Q: What chemical problem does this site pose for a nanobody? The target is a bacterial glycosyltransferase family 2 protein, from a family of enzymes that transfer sugars.
Target sequence: MTFDHAAPTVRLSVVLPAFNEAENIPRAITAAVDALERLNISFEIIVVDDGSHDDTGTLAQAAQREDPRVRAVHHPRNRGYGAALKSGILSAGRADLLHRRGSAV
Starting nanobody: EVQLQASGGGLVQAGGSLRLSCAASRSISDSEIMGWYRQAPGKQRELVASILSDGSTYYPDSVKGRFAISRDNAENTVYLQMNSLKPEDTAVYYCNTRRFFGGSFWGQGTQVTVSS

Computed backbone of the complex, before any changes:
Amino acid sequence: MTFDHAAPTVRLSVVLPAFNEAENIPRAITAAVDALERLNISFEIIVVDDGSHDDTGTLAQAAQREDPRVRAVHHPRNRGYGAALKSGILSAGRADLLHRRGSAV
Amino acid sequence: EVQLQASGGGLVQAGGSLRLSCAASRSISDSEIMGWYRQAPGKQRELVASILSDGSTYYPDSVKGRFAISRDNAENTVYLQMNSLKPEDTAVYYCNTRRFFGGSFWGQGTQVTVSS
């Protein structure tokens, strides 16, 4: 009988660009979640897989599957750190717009 | 700990197809991600397909639309269907398992050679 409280707009988006970081990306995601949970605000983590050749992209997808606050964005090929960061920032803006319900926007 | 045996490689003409198989020595758990990699001489090993336990898949652009990974948990086997093969697909192909927190287990490779 418990309603979810109104779904809050994400207050903080953290972008994690990654290229060939399969050995590190699980720990990076976990550390970010742990740190952000201490802020007691709604957040998301956007992992940008910049065309990795290893399991980086697959692990980002696995994290997204297990935690809805984690999102994976995949580049078809390596475009570099700056492009990966930009993609994550643009995805955060789109997520905010899609997350807004039909309230007075 | 798990043994993986890849098979199905061979010589094929460009435009042809091959189906690779990877048999596991034990049940593959729902927490394990299965994948196929390839390595051409002098190049880094690269992912060509992966499949999560829920059946979702990932492919790099170089093989997307041409390769298809599938898993058969009842047979502890993972497959790679390779269509429209190109000479640049020539490599040793490896299968692996991986957990989110943990290392990978790798099988012996199977040679795929695509002639022009």
């Amino acid at each position: 009988m418990t309603f979810d409280h109104a779904a809050p707009t994400v207050r903080l988006s953290v972008v994690l660009p990654a290229f060939n970081e399969a050995e590190n990306i699980p720990r990076a995601i976990t550390a970010a979640v742990d740190a952000l949970e201490r802020l007691n605000i709604s957040f998301e983590i956007i992992v940008v897989d910049d065309g990795s050749h290893d399991d980086t992209g697959t692990l980002a997808q696995a994290a997204q599957r297990e935690d809805p606050r984690v999102r994976a964005v995949h580049h078809p090929r390596n475009r570099g750190y700056g492009a990966a960061l930009k993609s994550g920032i643009l995805s955060a803006g789109r997520a905010d717009l899609l997350h807004r319900r039909g309230s007075a926007v | 700990e798990v043994q993986l045996q890849a098979s199905g490689g061979g010589l094929v003409q460009a435009g042809g197809s091959l189906r690779l198989s990877c048999a596991a020595s034990r049940s593959i758990s729902d927490s394990e991600i299965m994948g196929w990699y390839r390595q051409a001489p002098g190049k880094q090993r690269e992912l060509v397909a992966s499949i999560l336990s829920d059946g979702s898949t990932y492919y790099p652009d170089s093989v997307k639309g041409r390769f298809a990974i599938s898993r058969d948990n009842a047979e502890n086997t993972v497959y790679l269907q390779m269509n429209s093969l190109k000479p640049e697909d020539t490599a040793v192909y490896y299968c692996n398992t991986r957990r989110f927190f943990g290392g990978s287990f790798w099988g012996q490779g199977t040679q795929v050679t695509v002639s022009s």

A: The site mixes three surfaces. The target's E23, D54 and D55 make an acidic loop region, P26, L59, A62 and A63 form a low, greasy patch, and R65 adds a positive charge at another edge. A binder has to answer the charges while covering the grease. In the starting model, the binder's R98 forms salt bridges with E23 and D55, F100 and F101 cover the greasy patch, and D54 pairs with R65. Numbers run sequentially along each chain, not in an antibody scheme. Everything here, structures and outcomes alike, is computed; nothing has been measured in an assay.

Q: Start with R98 in CDR3. What happens with R98I?

A: R98 pairs with the target's E23 and D55 and also lies against L59. The variant is much less likely to bind, by the model, and no reliable pose emerges from which to read new contacts. Isoleucine is greasy and uncharged, so the likely cost is the lost attraction to the acids. The parent stays the starting design.

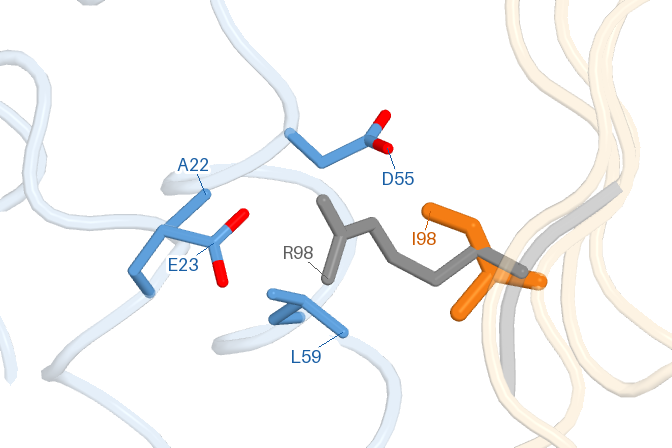
R98I, with the old side chain gray, the new one orange and the target's A22, E23, D55 and L59 blue, laid onto the earlier pose. The close-ups each come from a single predicted structure, whose polar contacts are dashed; the text goes by what most predictions agree on, which may be fewer bonds.

Q: What about R98W+F100Y+S104D?

A: R98 has the role just described, F100 packs against the target's P26, L59 and A63, and S104 has no steady contact. Predicted binding is far weaker, with no dependable placement. Losing the arginine's charge while adding an acid near an acidic surface is a plausible cause, but the replacements can't be separated. The parent is unchanged.

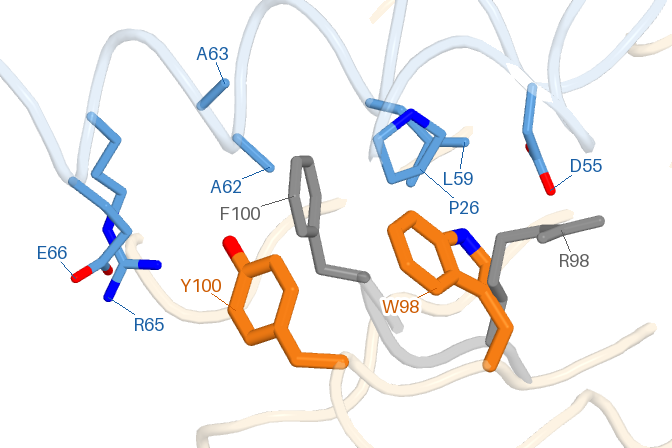
R98W and F100Y near the target's P26, D55, L59 and A63, laid onto the earlier pose.

Q: Histidine can carry a positive charge. How does R98H do?

A: It gives up the same arginine contacts, with E23, D55 and L59. It is expected to hurt badly, and the modelled pose is too uncertain to show what H98 touches. Histidine is mostly neutral near neutral pH, so it probably answers the acids poorly. The parent stays.

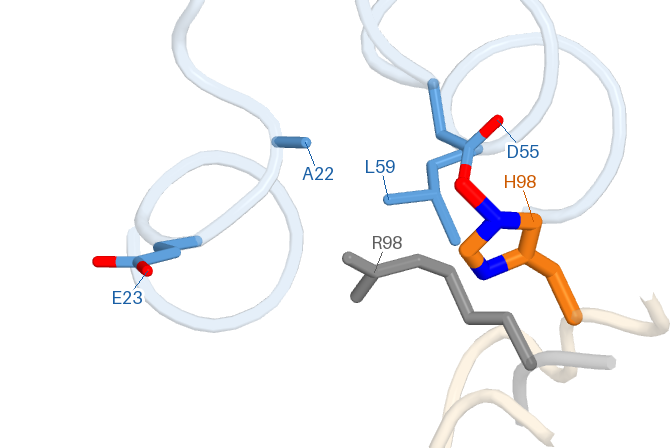
R98H beside the target's A22, E23, D55 and L59.

Q: Now I33M+Y58F+R98F, which touches all three CDRs?

A: I33 packs on the target's T58. Y58 hydrogen-bonds to D49 and packs on Q61 and H74, while R98 holds the acids. The combination is predicted to be very harmful, again without a trustworthy pose. Loss of the charge at 98 fits the result, but M33 and F58 can't be judged from this variant. The parent remains in place.

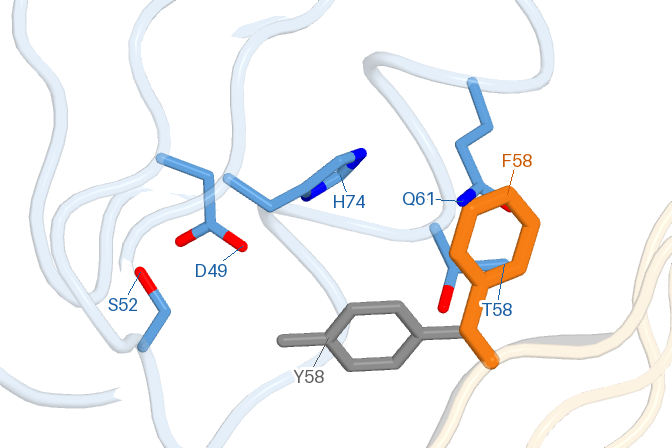
Y58F near the target's D49, T58, Q61 and H74, laid onto the earlier pose.

Q: Lysine would keep the charge at 98. What of M34T+R98K+S104E?

A: Only R98 has steady target contacts here; M34 and S104 have none. The variant is much less likely to bind, by the model, and its contacts can't be read. E104 would put a negative charge near the target's acids, which may repel it. Whether K98 alone would be tolerated stays open, and the parent is kept.

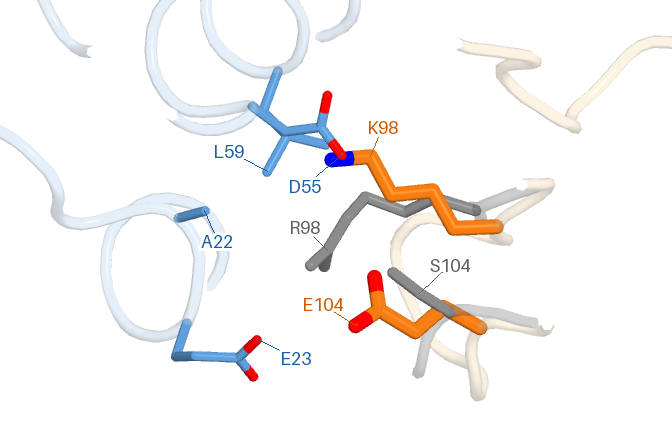
R98K and S104E near the target's A22, E23, D55 and L59, laid onto the earlier pose.

Q: Leave R98 alone and take M34T+Y58N+F100Y.

A: Y58 bonds to the target's D49 and packs on Q61 and H74; F100 covers P26, L59 and A63; M34 has no steady contact. Predicted binding drops sharply, and no firm pose supports a contact-by-contact reading. Asparagine lacks tyrosine's aromatic ring, a possible loss at 58, though the blame can't be assigned. The parent does not change.

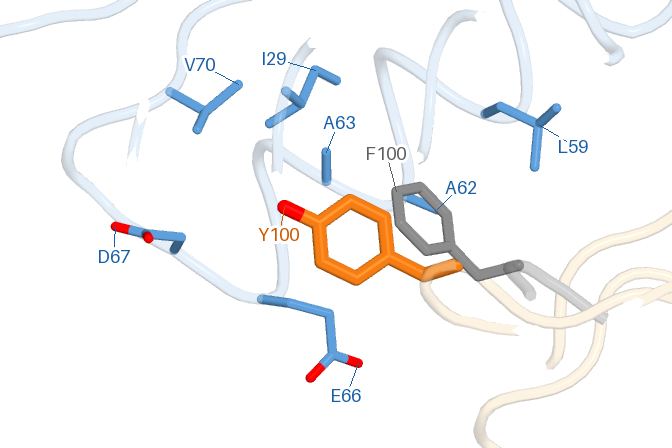
F100Y near the target's L59, A62, A63 and E66.

Q: And I33A+L52Y+F100Y?

A: I33 packs on the target's T58, L52 on Q61 and A62, and F100 on P26, L59 and A63. This set is expected to hurt severely, with no settled pose. Alanine offers less greasy surface at 33 and tyrosine is bulkier at 52; either could matter, and nothing here separates them. The parent stands.

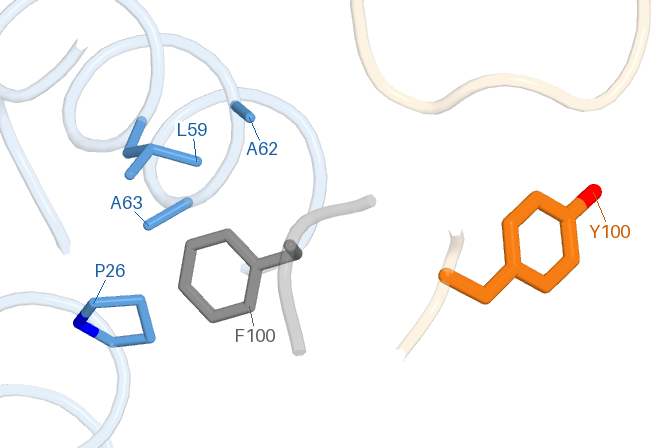
F100Y near the target's P26, L59, A62 and A63, laid onto the earlier pose.

Q: Next, Y58F+N96Y+F100L?

A: Y58 bonds to D49 and packs on Q61 and H74, N96 only grazes D55, and F100 packs on P26, L59 and A63. Predicted binding is improved. F58 keeps H74 but loses the other contacts; Y96 now hydrogen-bonds to and packs on D55; L100 reaches P26, L59, A62, A63 and E66. Y37 also packs on the target's D54. The new contacts at 96 and 100 may outweigh the loss at 58, but the gain belongs to the set. All three replacements are carried into the new parent.

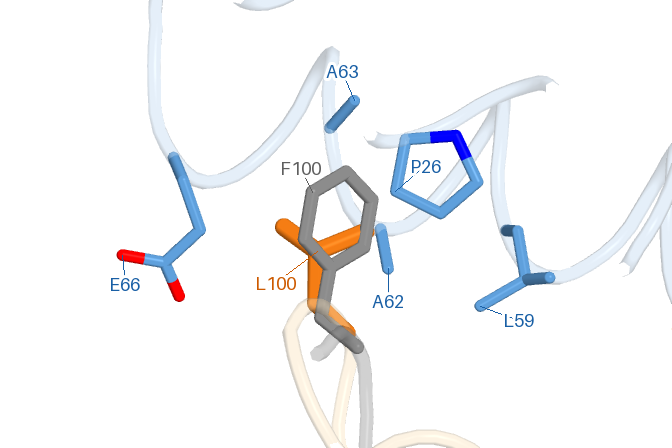
F100L over the target's P26, L59, A62, A63 and E66.

Q: On that parent, what does L52F do?

A: L52 packs on the target's T58, Q61 and A62. The replacement is predicted to be very harmful, and the model finds no convincing pose. Phenylalanine is greasy too, so polarity is not the issue; its larger ring may simply not fit. The parent keeps L52.

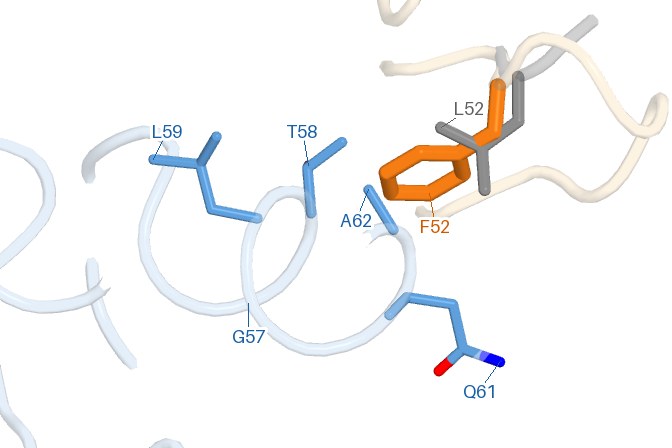
L52F near the target's T58, L59, Q61 and A62, laid onto the earlier pose.

Q: F101R swaps an aromatic for a charge. How does it fare?

A: F101 packs on the target's P26. The variant is far less likely to bind, by the model. R101 does form a salt bridge with E66, and I33 now packs on D55, but Y37 loses its hydrogen bonds to D55 and S50 no longer packs on T58. One new ion pair probably does not repay those losses. F101 stays in the parent.

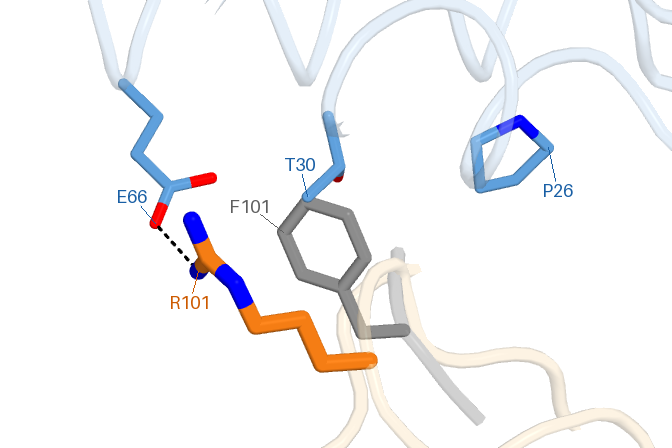
F101R near the target's P26, T30 and E66.

Q: Back to 98, with R98T on the current parent?

A: Here R98 pairs with E23, hydrogen-bonds to the backbone of A22 and packs on L59. Predicted binding is much weaker. T98 merely grazes D55 and L59, while L47 loses its packing on D54 and L52 its packing on Q61. Threonine is short and uncharged, so it cannot replace the ion pair, in keeping with R98I and R98H. The parent holds.

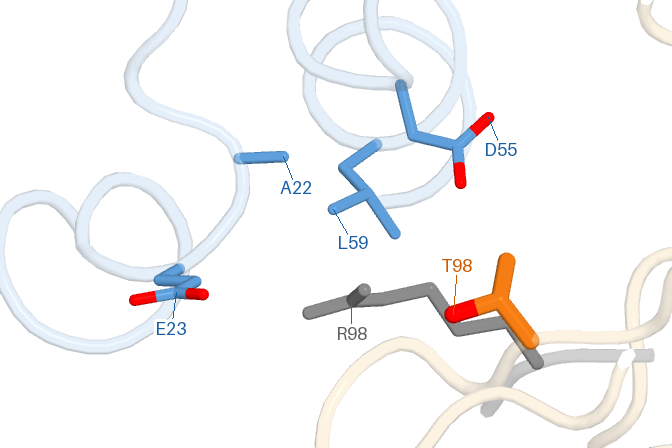
R98T beside the target's A22, E23, D55 and L59.

Q: And L100Y, the same tyrosine that appeared earlier in company?

A: L100 packs on the target's P26, L59, A62, A63 and E66. The replacement is expected to help. Y100 keeps all of those except E66, and the backbone of T57 gains a hydrogen bond to Q61, while L52 loses Q61 and R98 loses its bond to the A22 backbone. Tyrosine's aromatic ring suits a greasy patch, but this mixed ledger does not fully explain the gain. It does warn against blaming Y100 for the earlier failed sets. Y100 joins F58 and Y96 in the parent.

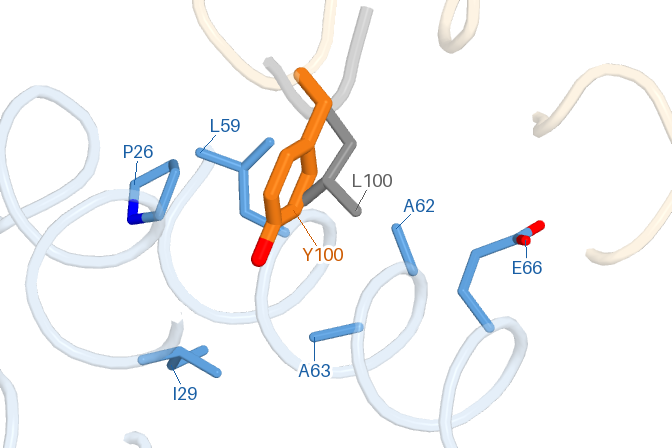
L100Y over the target's P26, L59, A62, A63 and E66.

Q: Does L52F behave differently now that Y100 is present?

A: L52 now packs on A62 alone. The variant is again predicted to be strongly harmful, with no believable pose to inspect. The extra bulk of phenylalanine remains the simplest inference. The parent is unaltered.

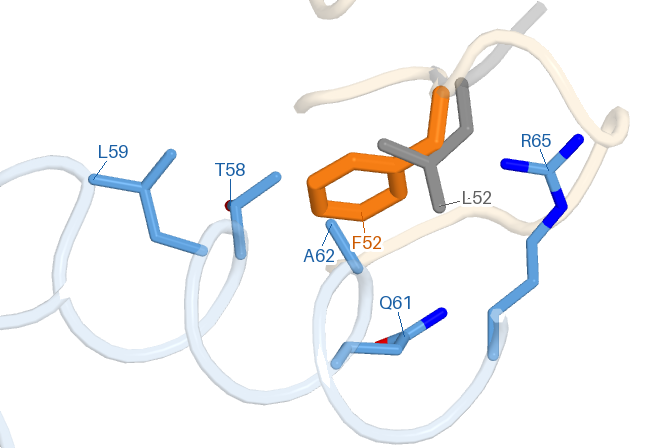
L52F near the target's T58, Q61, A62 and R65, laid onto the earlier pose.

Q: What if the aromatic at 100 is trimmed, as Y100V?

A: Y100 covers P26, L59, A62 and A63. Predicted binding is greatly reduced. V100 keeps all but P26, yet the whole pose shifts: L52 gains T58, F58 gains H53 and F101 gains I29, while Y37 loses its packing on D54 and its hydrogen bonds to D55. Valine is probably too small to hold the binder in place. The parent retains Y100.

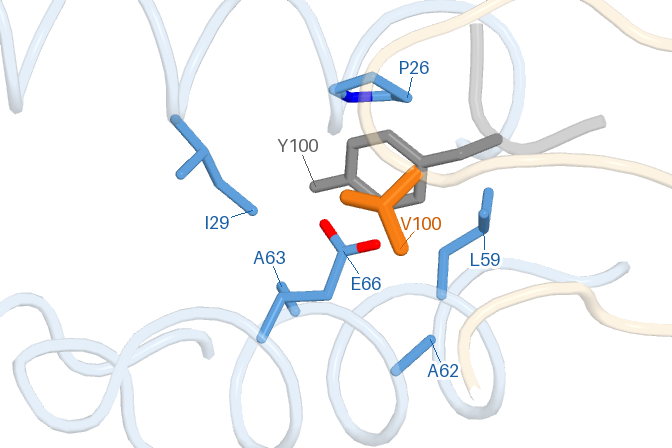
Y100V near the target's P26, L59, A62 and A63.

Q: Turn to the other charged edge, with D54T?

A: The binder's D54 packs on and forms a salt bridge with the target's R65. The replacement is expected to hurt a great deal, and no clear pose results. Threonine has no charge to offer R65, which is the likely cost. D54 remains in the parent.

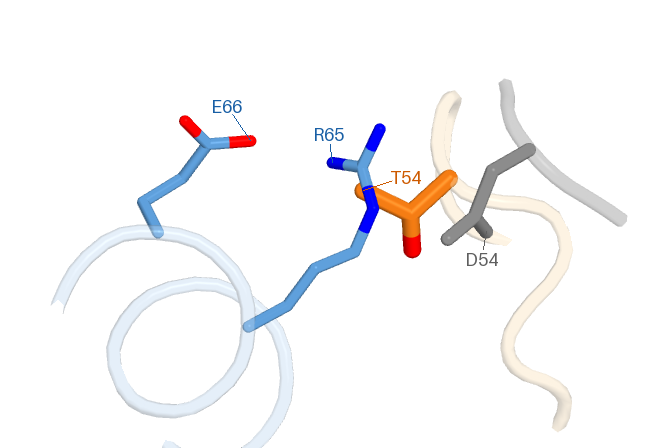
D54T beside the target's R65 and E66, laid onto the earlier pose.

Q: S56R adds a long, charged side chain nearby. What follows?

A: S56 makes only glancing contact with the target's Q61 and R65. The variant is much less likely to bind, by the model, with no pose firm enough to interpret. An arginine close to R65 sets like charges against each other, a reasonable suspect. The parent keeps S56.

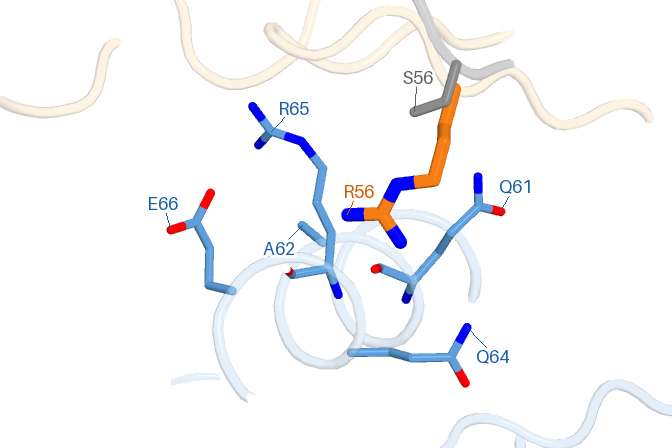
S56R near the target's Q61, A62, R65 and E66, laid onto the earlier pose.

Q: And S104K, at the edge of the acidic loops?

A: S104 barely meets D55. Predicted binding is stronger. K104 forms salt bridges with E23 and D55, and L47 now packs on D55, although Y37 and R98 lose their packing there. A positive charge facing acids is the likely benefit. K104 enters the parent alongside F58, Y96 and Y100.

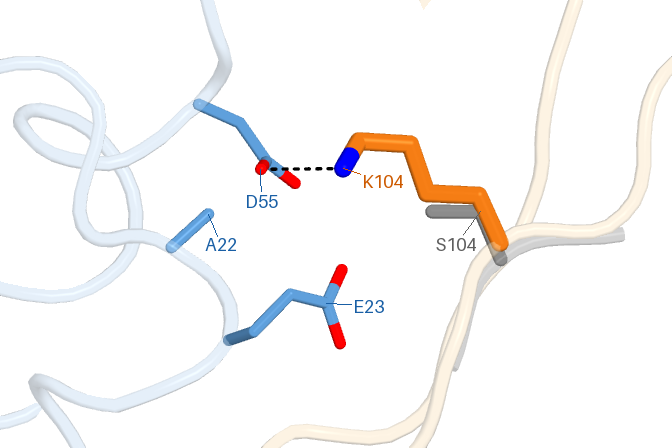
S104K beside the target's A22, E23 and D55.

Q: Does D54F, greasy rather than polar, suit the R65 edge?

A: D54 packs on R65 and pairs with its charge. Predicted binding is weaker, though the drop is not among the largest. F54 still packs on R65 without the salt bridge. L52 gains T58 and Q61, and R98 gains a salt bridge with E23, but K104 loses its pairing with D55, L47 its packing there, and T57 its backbone bond to Q61. The missing negative charge is again the simplest explanation. The parent stays.

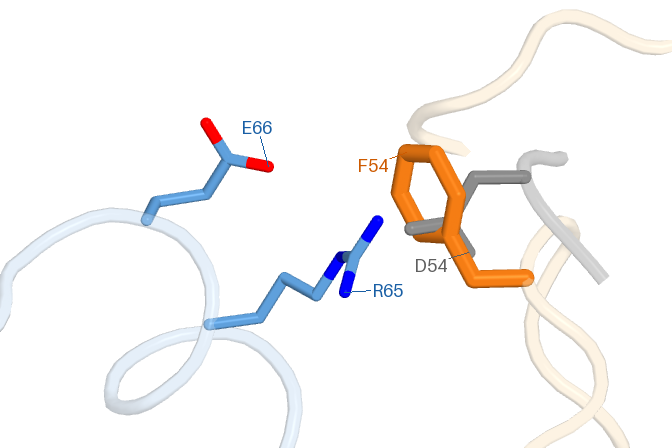
D54F beside the target's R65 and E66.

Q: What about F58Q+F101V+G103H?

A: F58 packs on the target's G57, T58 and H74, F101 packs on P26, and G103 grazes E23. The combination is predicted to be severely harmful. Q58 only skims T58, Q61 and H74, V101 skims P26, and H103 has no steady contact. Y37 gains packing on D55, but L47 loses it, and T57 loses its backbone bond to Q61. Less aromatic surface at 58 and 101 may be the cause, though the three can't be separated. The parent is retained.

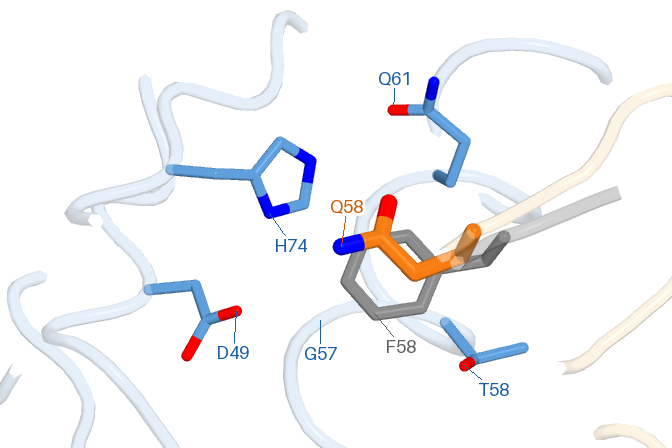
F58Q near the target's G57, T58, Q61 and H74.

Q: Which design stands as the best, then?

A: The parent carrying Y58F+N96Y+F100Y+S104K. It is predicted to bind far better than the starting design, with moderate confidence in the modelled interface.
Best design: EVQLQASGGGLVQAGGSLRLSCAASRSISDSEIMGWYRQAPGKQRELVASILSDGSTFYPDSVKGRFAISRDNAENTVYLQMNSLKPEDTAVYYCYTRRYFGGKFWGQGTQVTVSS

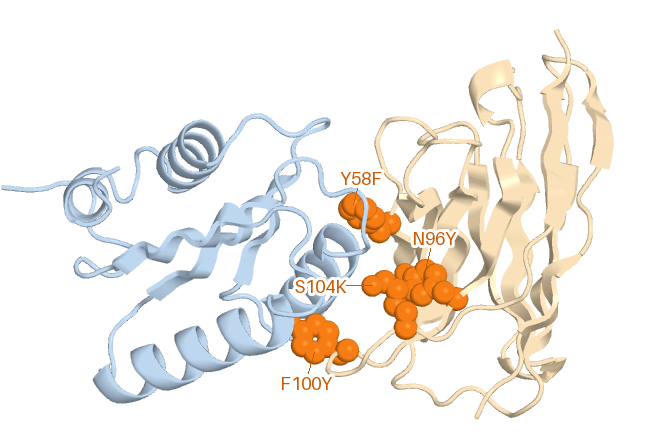
The whole complex, with the target pale blue, the binder pale orange and the side chains that differ from the start as orange spheres.

Q: So what does this target want from a binder?

A: The predictions favor positive charge against E23 and D55. R98 is the clearest case: isoleucine, histidine and threonine each fail there alone, while lysine was tried only in company. K104 adds a second positive charge; acids at 104 appeared only in failing sets that also changed R98, so their own effect is unknown. At the opposite edge, the predictions favor a negative charge at 54 to meet R65, and disfavor an arginine at 56.

Over the greasy patch, they favor an aromatic at 100, with tyrosine ahead of leucine and valine too small. F101 is best kept: arginine fails there alone, and valine fails in a set. L52 should not grow into phenylalanine. Y96 and F58 arrived together in a helpful set, so their separate worth is unproven, although Y96 does gain contact with D55. The broad lesson is to match each charge with its opposite, cover the grease with side chains that fit, and avoid trading an established contact for a single new one elsewhere. Whether any of these designs truly binds remains unknown.